The target is an LCCL domain-containing protein from Botryosphaeriaceae, possibly just one domain of it.

Target sequence: MAAPPEKTIGDMSGKWVLERKLSTNMDKVMSLQGLSWVTIKALSIISVTEAYEQHVDEKGVTHIDVHPTVTGGFKGQDTKWIVDGVQRAVQHPEFGEMTQSSWWSDLTDVDDGYLREGWVYGEGERAGPKNLALKCSSEKAGFVLDGVWGFVDVDGKRYHARKTACKKDGKVENCTAVYSWKE

Starting nanobody, numbered sequentially along the chain: QVQLVESGGALVQPGGSLRLSCAASGFTSIIIISRWYRQAPGKEREWVATIASLTGFTAYEDSVKGRFTISRDDARNTVYLQMNSLKPEDTAVYYCAKRGFAGIFNPGGDSWGQGTQVTVSS

Folding the sequences together gives this model.
Amino acid sequence: MAAPPEKTIGDMSGKWVLERKLSTNMDKVMSLQGLSWVTIKALSIISVTEAYEQHVDEKGVTHIDVHPTVTGGFKGQDTKWIVDGVQRAVQHPEFGEMTQSSWWSDLTDVDDGYLREGWVYGEGERAGPKNLALKCSSEKAGFVLDGVWGFVDVDGKRYHARKTACKKDGKVENCTAVYSWKE
Amino acid sequence: QVQLVESGGALVQPGGSLRLSCAASGFTSIIIISRWYRQAPGKEREWVATIASLTGFTAYEDSVKGRFTISRDDARNTVYLQMNSLKPEDTAVYYCAKRGFAGIFNPGGDSWGQGTQVTVSS
Repeated sequence: MAAPPEKTIGDMSGKWVLERKLSTNMDKVMSLQGLSWVTIKALSIISVTEAYEQHVDEKGVTHIDVHPTVTGGFKGQDTKWIVDGVQRAVQHPEFGEMTQSSWWSDLTDVDDGYLREGWVYGEGERAGPKNLALKCSSEKAGFVLDGVWGFVDVDGKRYHARKTACKKDGKVENCTAVYSWKE
Repeated sequence: QVQLVESGGALVQPGGSLRLSCAASGFTSIIIISRWYRQAPGKEREWVATIASLTGFTAYEDSVKGRFTISRDDARNTVYLQMNSLKPEDTAVYYCAKRGFAGIFNPGGDSWGQGTQVTVSS
């Protein structure tokens, strides 16, 4: 389903289903990150539901907890974002120490035109945050992921979307993952 | 913490059969890909077989097609490699690798076992 009007970047809590037919180039980003074609093929046919739990703490900082489930209702690995611009280290079993950060953006600080373009905004977003910006990097694996989350219009319907730019060894791949509202 | 334990390696005669097992524990997310690799002395590690847990998709290196079968038991988090019509060229340490689902844009890594020795000689 299209996103309800009350669901904005300021409150994405609920369940969102990955719409692969509306999404583009995810396989190219995964390939640049170093995933094998067999792994990418296996991932291309699973269903993914992202359950967001988003809240603002007593200091005014937004927290976004992402709980993925896949085909058959099996759990994926949870991700936690603290939207304060602070770089935090996390350990990854293959890529070693990864650095991640997220912050609210009006997109004037986003250099990549692919990441800046295509967003739509509802009336509830006029006075609040417009987009979430994110960065992940691995020195060991040699890639940087820049991301922007927001909402897009596809054929007159509003969907949640994540745009990603992956940079590695002088190469850049861009993708868009589009999500529909479930509940 | 993730642990993978291979078993079933042995010394066998040419034409014989073995079944390798790889049991997993400590994954906090579903395992989506399991693979077997092998490494002969002095050679690079080579891919042998892959199984995708959720769909059952399998793929094999050409030299083992028709002789080896990868399979799984999701209830026990275990993957198997049935090896038939073994040849001296199949002599190697066999390694299991498993990848859990981390997220669409969070590339997972493989977790590896310690390996199990298969020796085919008369």

The structures and binding effects described here are model predictions, and none is an experimental finding.

## Mutant 1: F101Q

In the starting nanobody, the first parent, F101 of CDR3 nestles among the target's L43, I46, V48, P68, V70 and G76. What happens when it becomes glutamine?

Result: F101Q scores below the parent and is dropped. The mutant cannot be placed reliably on the target, but a polar amide is probably a poor substitute for an aromatic ring in such greasy surroundings.

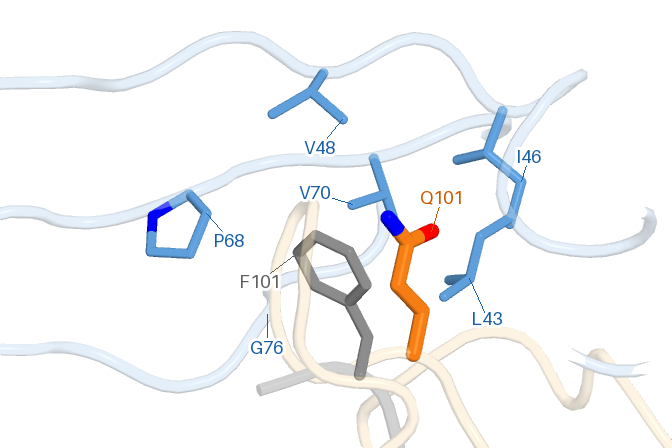
F101Q beside target L43, I46, V48 and V70, with the old side chain in gray, the new one in orange and target residues in blue. The close-ups each come from a single predicted structure, whose polar contacts are dashed; the text goes by what most predictions agree on, which may be fewer bonds.

## Mutant 2: G108T

The binder's G108, in CDR3, only grazes target E94. What does a threonine side chain do here?

Result: The prediction is essentially unchanged, so glycine stays. T108 rests against target Q77, which suggests there is room for a small side chain but little to gain from it.

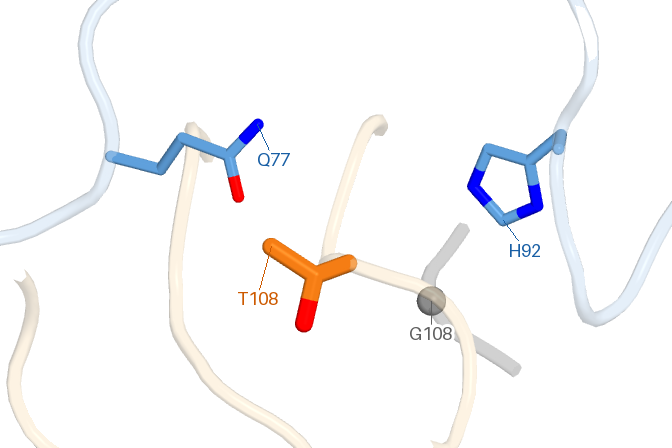
G108T with target Q77 and H92.

## Mutant 3: A102G and D110P

In CDR3, A102 lies against target Q77, while D110 has no lasting contact with the target. How does the binder fare with a flexible glycine at 102 and a rigid proline at 110?

Result: The pair comes out about level with the parent, and neither mutation is kept. The modelled arrangement is too uncertain for contacts to explain why.

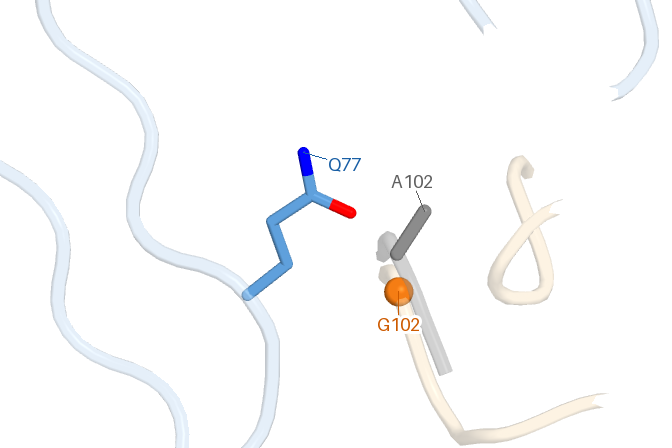
A102G with target Q77.

## Mutant 4: I33Y

I33 of CDR1 sits against T39 and A42 on a target helix. What if a tyrosine takes its place?

Result: This mutant is expected to be a weaker binder, and I33 remains. Its geometry is unclear, though a long ring with a polar tip may be hard to fit so close to the helix.

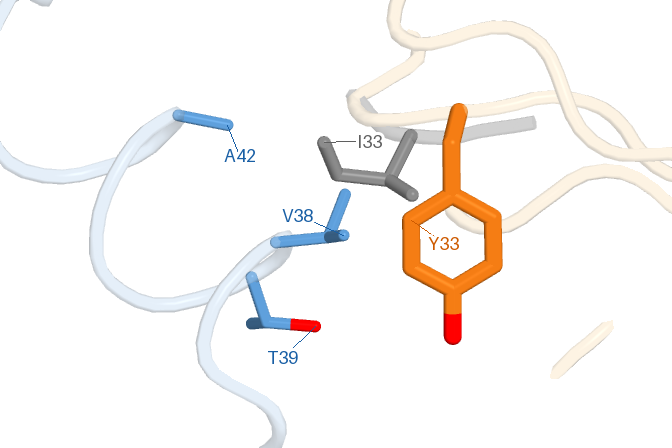
I33Y with target V38, T39 and A42.

## Mutant 5: A102V

Back in CDR3, A102 offers target Q77 just a methyl group. How does the branched side chain of valine compare?

Result: A102V scores about the same as the parent and is set aside. No dependable picture of its contacts emerges, but the tie hints that side-chain size matters little here.

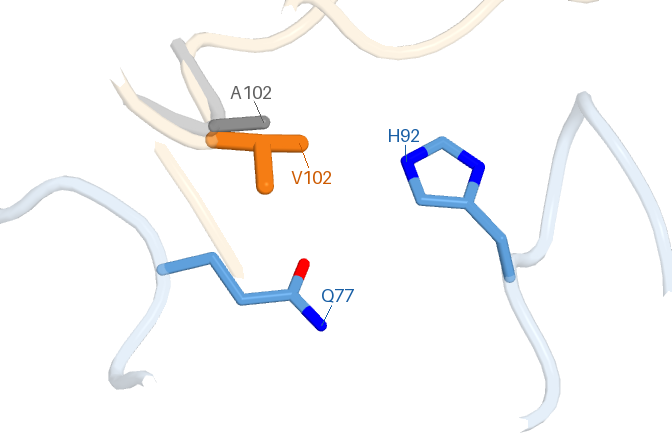
A102V with target Q77 and H92.

## Mutant 6: S29I

S29 of CDR1 makes only glancing contact with target K75. What follows from swapping this small polar residue for isoleucine?

Result: The mutant is neither ahead nor behind in the prediction, so serine stays. I29 reaches G76 and Q77 in a target loop, where a greasy side chain may find little nonpolar surface to bury.

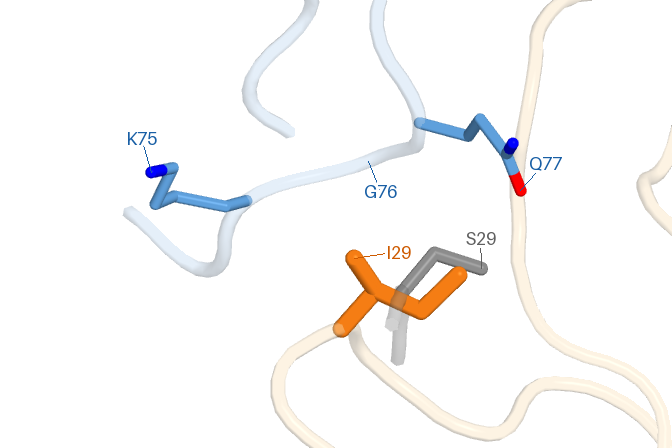
S29I with target K75, G76 and Q77.

## Mutant 7: R99G and F101I

R99 of CDR3 forms a salt bridge with target E94, and nearby F101 occupies the hydrophobic patch around target L43, I46, V48 and V70. What happens with glycine at 99 and isoleucine at 101?

Result: The double mutant comes out behind in the prediction and is discarded. Its placement is uncertain. Glycine cannot form the salt bridge and isoleucine is smaller than phenylalanine, so either mutation, or both, could be responsible.

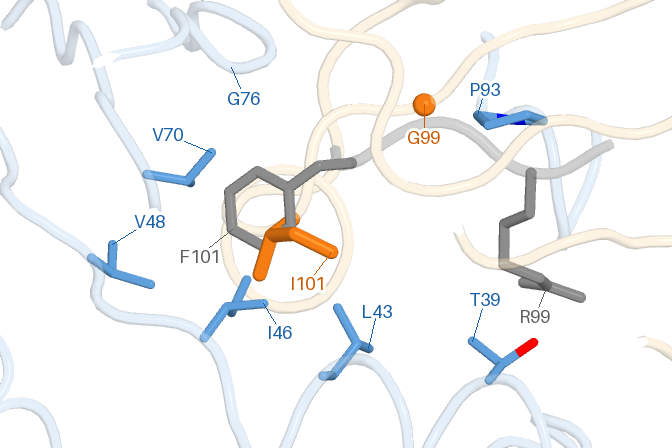
R99G and F101I with target residues including T39, L43, I46, V48, V70 and P93.

## Mutant 8: R99K

The binder's R99 pairs with target E94 through a broad, flat guanidinium group. Does it matter if lysine supplies the positive charge instead?

Result: R99K scores above the parent and becomes the new parent. K99 keeps the salt bridge, while binder P107 gains contact with target E94 and binder F101 loses touch with target P68. The slimmer lysine may let CDR3 settle closer around E94.

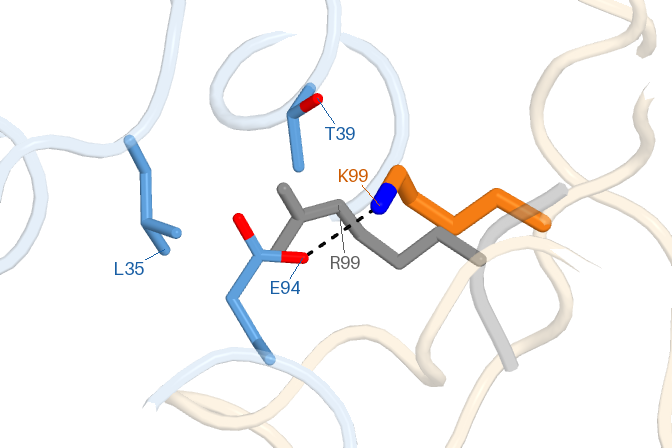
R99K with target L35, T39 and E94.

## Mutant 9: N106L

N106 of CDR3 leans on target H92 and hydrogen bonds to it. What is the effect of leucine, similar in size but nonpolar?

Result: Predicted binding hardly moves, and the mutation is not kept. L106 gives up the hydrogen bond but touches target H92 and F95, while binder I104 loses contact with target M26. These gains and losses may roughly cancel.

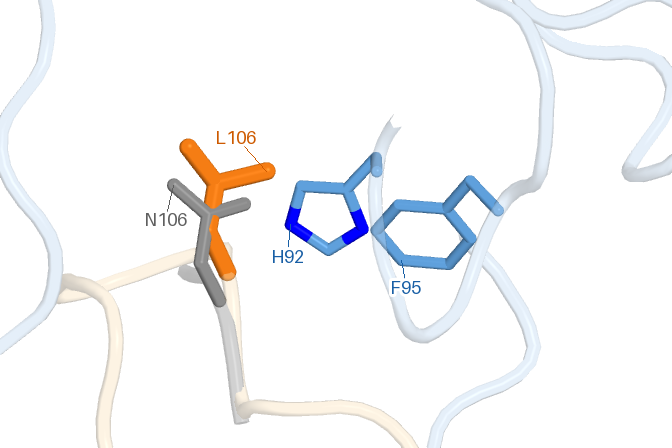
N106L with target H92 and F95.

## Mutant 10: F101Y and F105W

In the parent's CDR3, F101 contacts target L43, I46, V48, V70 and G76, and F105 contacts target M26, M30 and C175. What happens when both aromatics grow, to tyrosine and tryptophan respectively?

Result: A weaker binder is expected, so both phenylalanines stay. The model offers no trustworthy arrangement for this mutant. A buried hydroxyl at 101 or crowding at 105 could be the cause, but their effects cannot be separated.

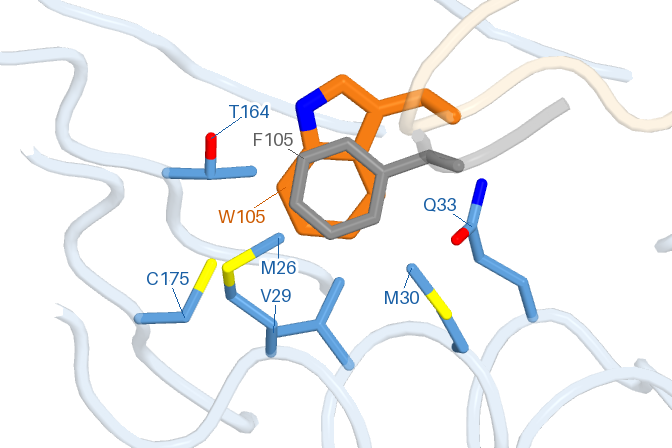
F105W with target M26, V29, M30, Q33, T164 and C175.

## Mutant 11: I33Y and F105L

I33 of CDR1 now lies along target V38, T39 and A42, while F105 of CDR3 meets target M26, M30 and C175. How does tyrosine at 33 combine with leucine at 105?

Result: The combination scores below the parent and is dropped, with its contacts unresolved. I33Y was unfavorable alone in the earlier parent and may account for this too, leaving the effect of F105L unknown.

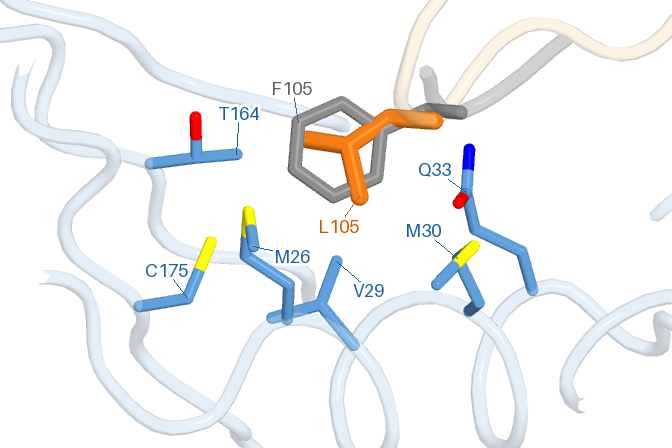
F105L with target M26, V29, M30, Q33, T164 and C175.

## Mutant 12: G108W

G108 of CDR3 just brushes target P93 and E94 in this parent. What comes of replacing the smallest residue with the largest?

Result: G108W falls behind in the prediction and is not carried forward. Where the ring would sit is uncertain. Since threonine was tolerated earlier, bulk seems a likelier problem than the loss of glycine's flexibility.

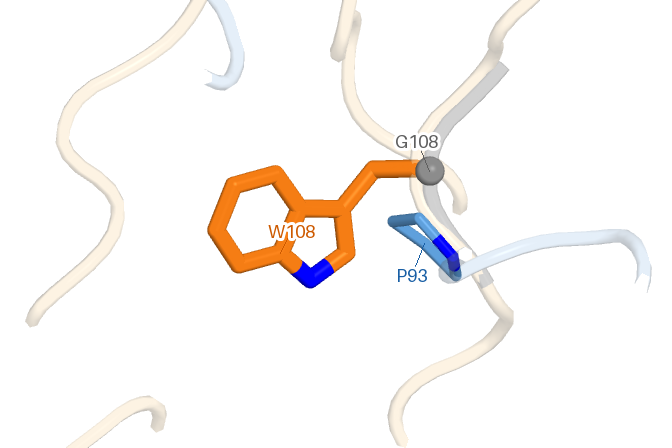
G108W with target P93.

## Mutant 13: I30L and N106A

I30 of CDR1 touches target V70 and F74, and N106 of CDR3 hydrogen bonds to target H92. What happens when the first is reshaped to leucine and the second trimmed to alanine?

Result: The pair comes out ahead in the prediction, and both mutations join the parent. L30 keeps V70 and F74 and adds target I46, while A106 trades H92 for target F95. Elsewhere, binder L54, I104 and P107 lose their contacts with target I46, L18 and L43, respectively. Leucine may fit the hydrophobic surface better, or alanine may ease the fit of CDR3, but neither can be credited alone.

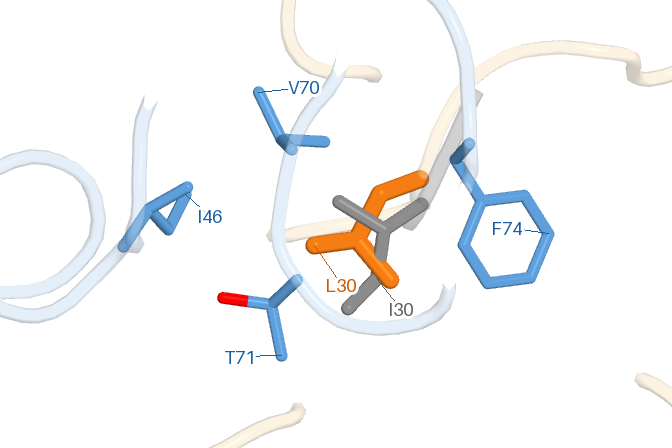
I30L with target I46, V70, T71 and F74.

## Mutant 14: F57D

F57 of CDR2 rests on W37 and V38 of a target helix. How does a small, negatively charged aspartate compare with that ring?

Result: F57D is expected to be a stronger binder and becomes the parent. D57 still touches W37 and now forms a salt bridge with target K41. Binder R35 also gains a hydrogen bond to target T39, and binder T50 and L54 regain contact with target V38 and I46, respectively. Pairing with the lysine probably suits this spot better than hydrophobic bulk does, and the neighboring adjustments may help.

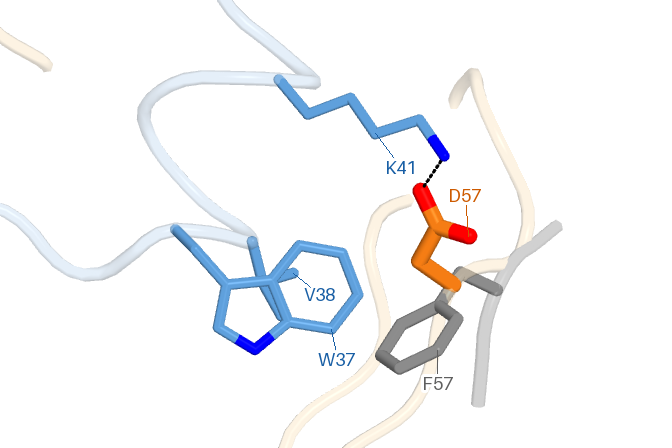
F57D with target W37, V38 and K41.

## Mutant 15: A102H

A102 of CDR3 now makes a backbone-to-backbone hydrogen bond with target Q77. What does a histidine side chain change?

Result: The mutant scores on a par with the parent, so alanine stays. H102 keeps the hydrogen bond and lies against target Q77, H92 and P93, while binder F101 loses target V48. Together with the ties for valine and for glycine (alongside D110P), this suggests that the backbone matters more here than the side chain.

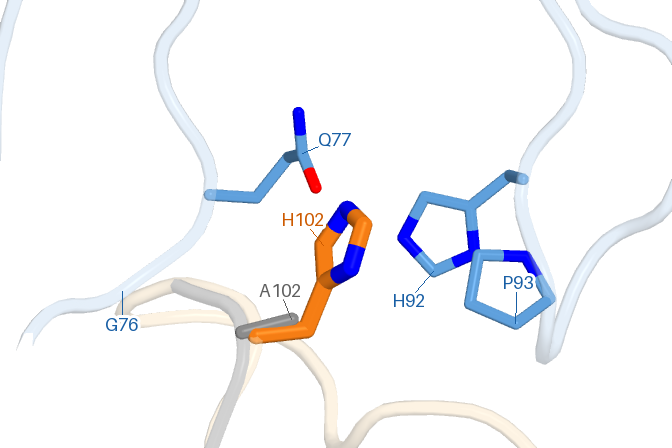
A102H with target G76, Q77, H92 and P93.

## Mutant 16: F105R and P107V

In CDR3, F105 contacts target M26, V29, M30 and C175, and P107 contacts target L35, T39 and E94. What happens with a charged arginine at 105 and a valine at 107?

Result: This mutant scores above the parent, and both mutations are kept. R105 retains only V29 and M30, with no salt bridge, and V107 sits against target T39 and L43. Binder F101 gains target P68 and T69. Meanwhile, binder L30 loses target I46, binder T50 loses target V38, and the hydrogen bond from binder R35 to target T39 disappears.

Arginine's long nonpolar stem may stand in for part of the ring, and removing proline may let the loop seat F101 differently. The contacts do not reveal which mutation drives the gain.

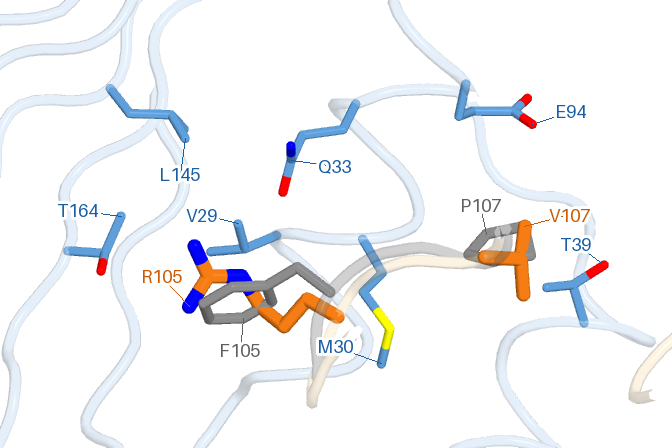
F105R and P107V with target residues including V29, M30, Q33, T39 and E94.

## What this target wants

The best design overall carries I30L, F57D, R99K, F105R, N106A and P107V. It comes out far ahead of the starting nanobody in the prediction, and its interface is modelled with confidence.

Final sequence: QVQLVESGGALVQPGGSLRLSCAASGFTSLIIISRWYRQAPGKEREWVATIASLTGDTAYEDSVKGRFTISRDDARNTVYLQMNSLKPEDTAVYYCAKKGFAGIRAVGGDSWGQGTQVTVSS

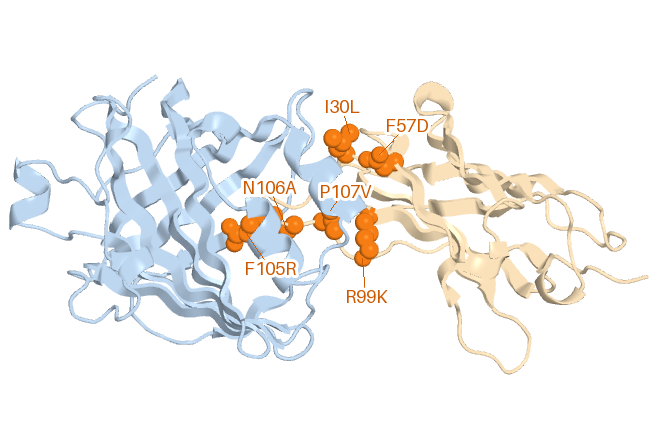
The whole final complex, with the target in pale blue, the binder in pale orange and the side chains that differ from the start as orange spheres.

The predictions favor a hydrophobic center built on binder F101, which ends up against target V48, P68, T69, V70, K75 and G76. Aliphatic binder residues extend that surface: L30 on target V70 and F74, I32 on L43, I33 on V38 and T39, L54 on I46, I104 on L18 and V48, and V107 on T39 and L43. Of these, I32, L54 and I104 were never varied, so their case rests on modelled contacts alone.

They also favor matched charges, with lysine at binder position 99 facing target E94 and aspartate at 57 facing target K41. Each is supported by a single mutation, whereas L30 with A106, and R105 with V107, are supported only as pairs. Backbone hydrogen bonds link binder A102 to target Q77 and binder G109 to target P93.

Extra side-chain contact near target Q77, whether from binder position 29, 102 or 108, brings no clear predicted gain. The changes to avoid in the binder are tyrosine at 33, tryptophan at 108 and a polar residue such as glutamine at 101. Every mutant that replaces F101, alone or with another mutation, scores below its parent, so the predictions favor leaving that phenylalanine in place.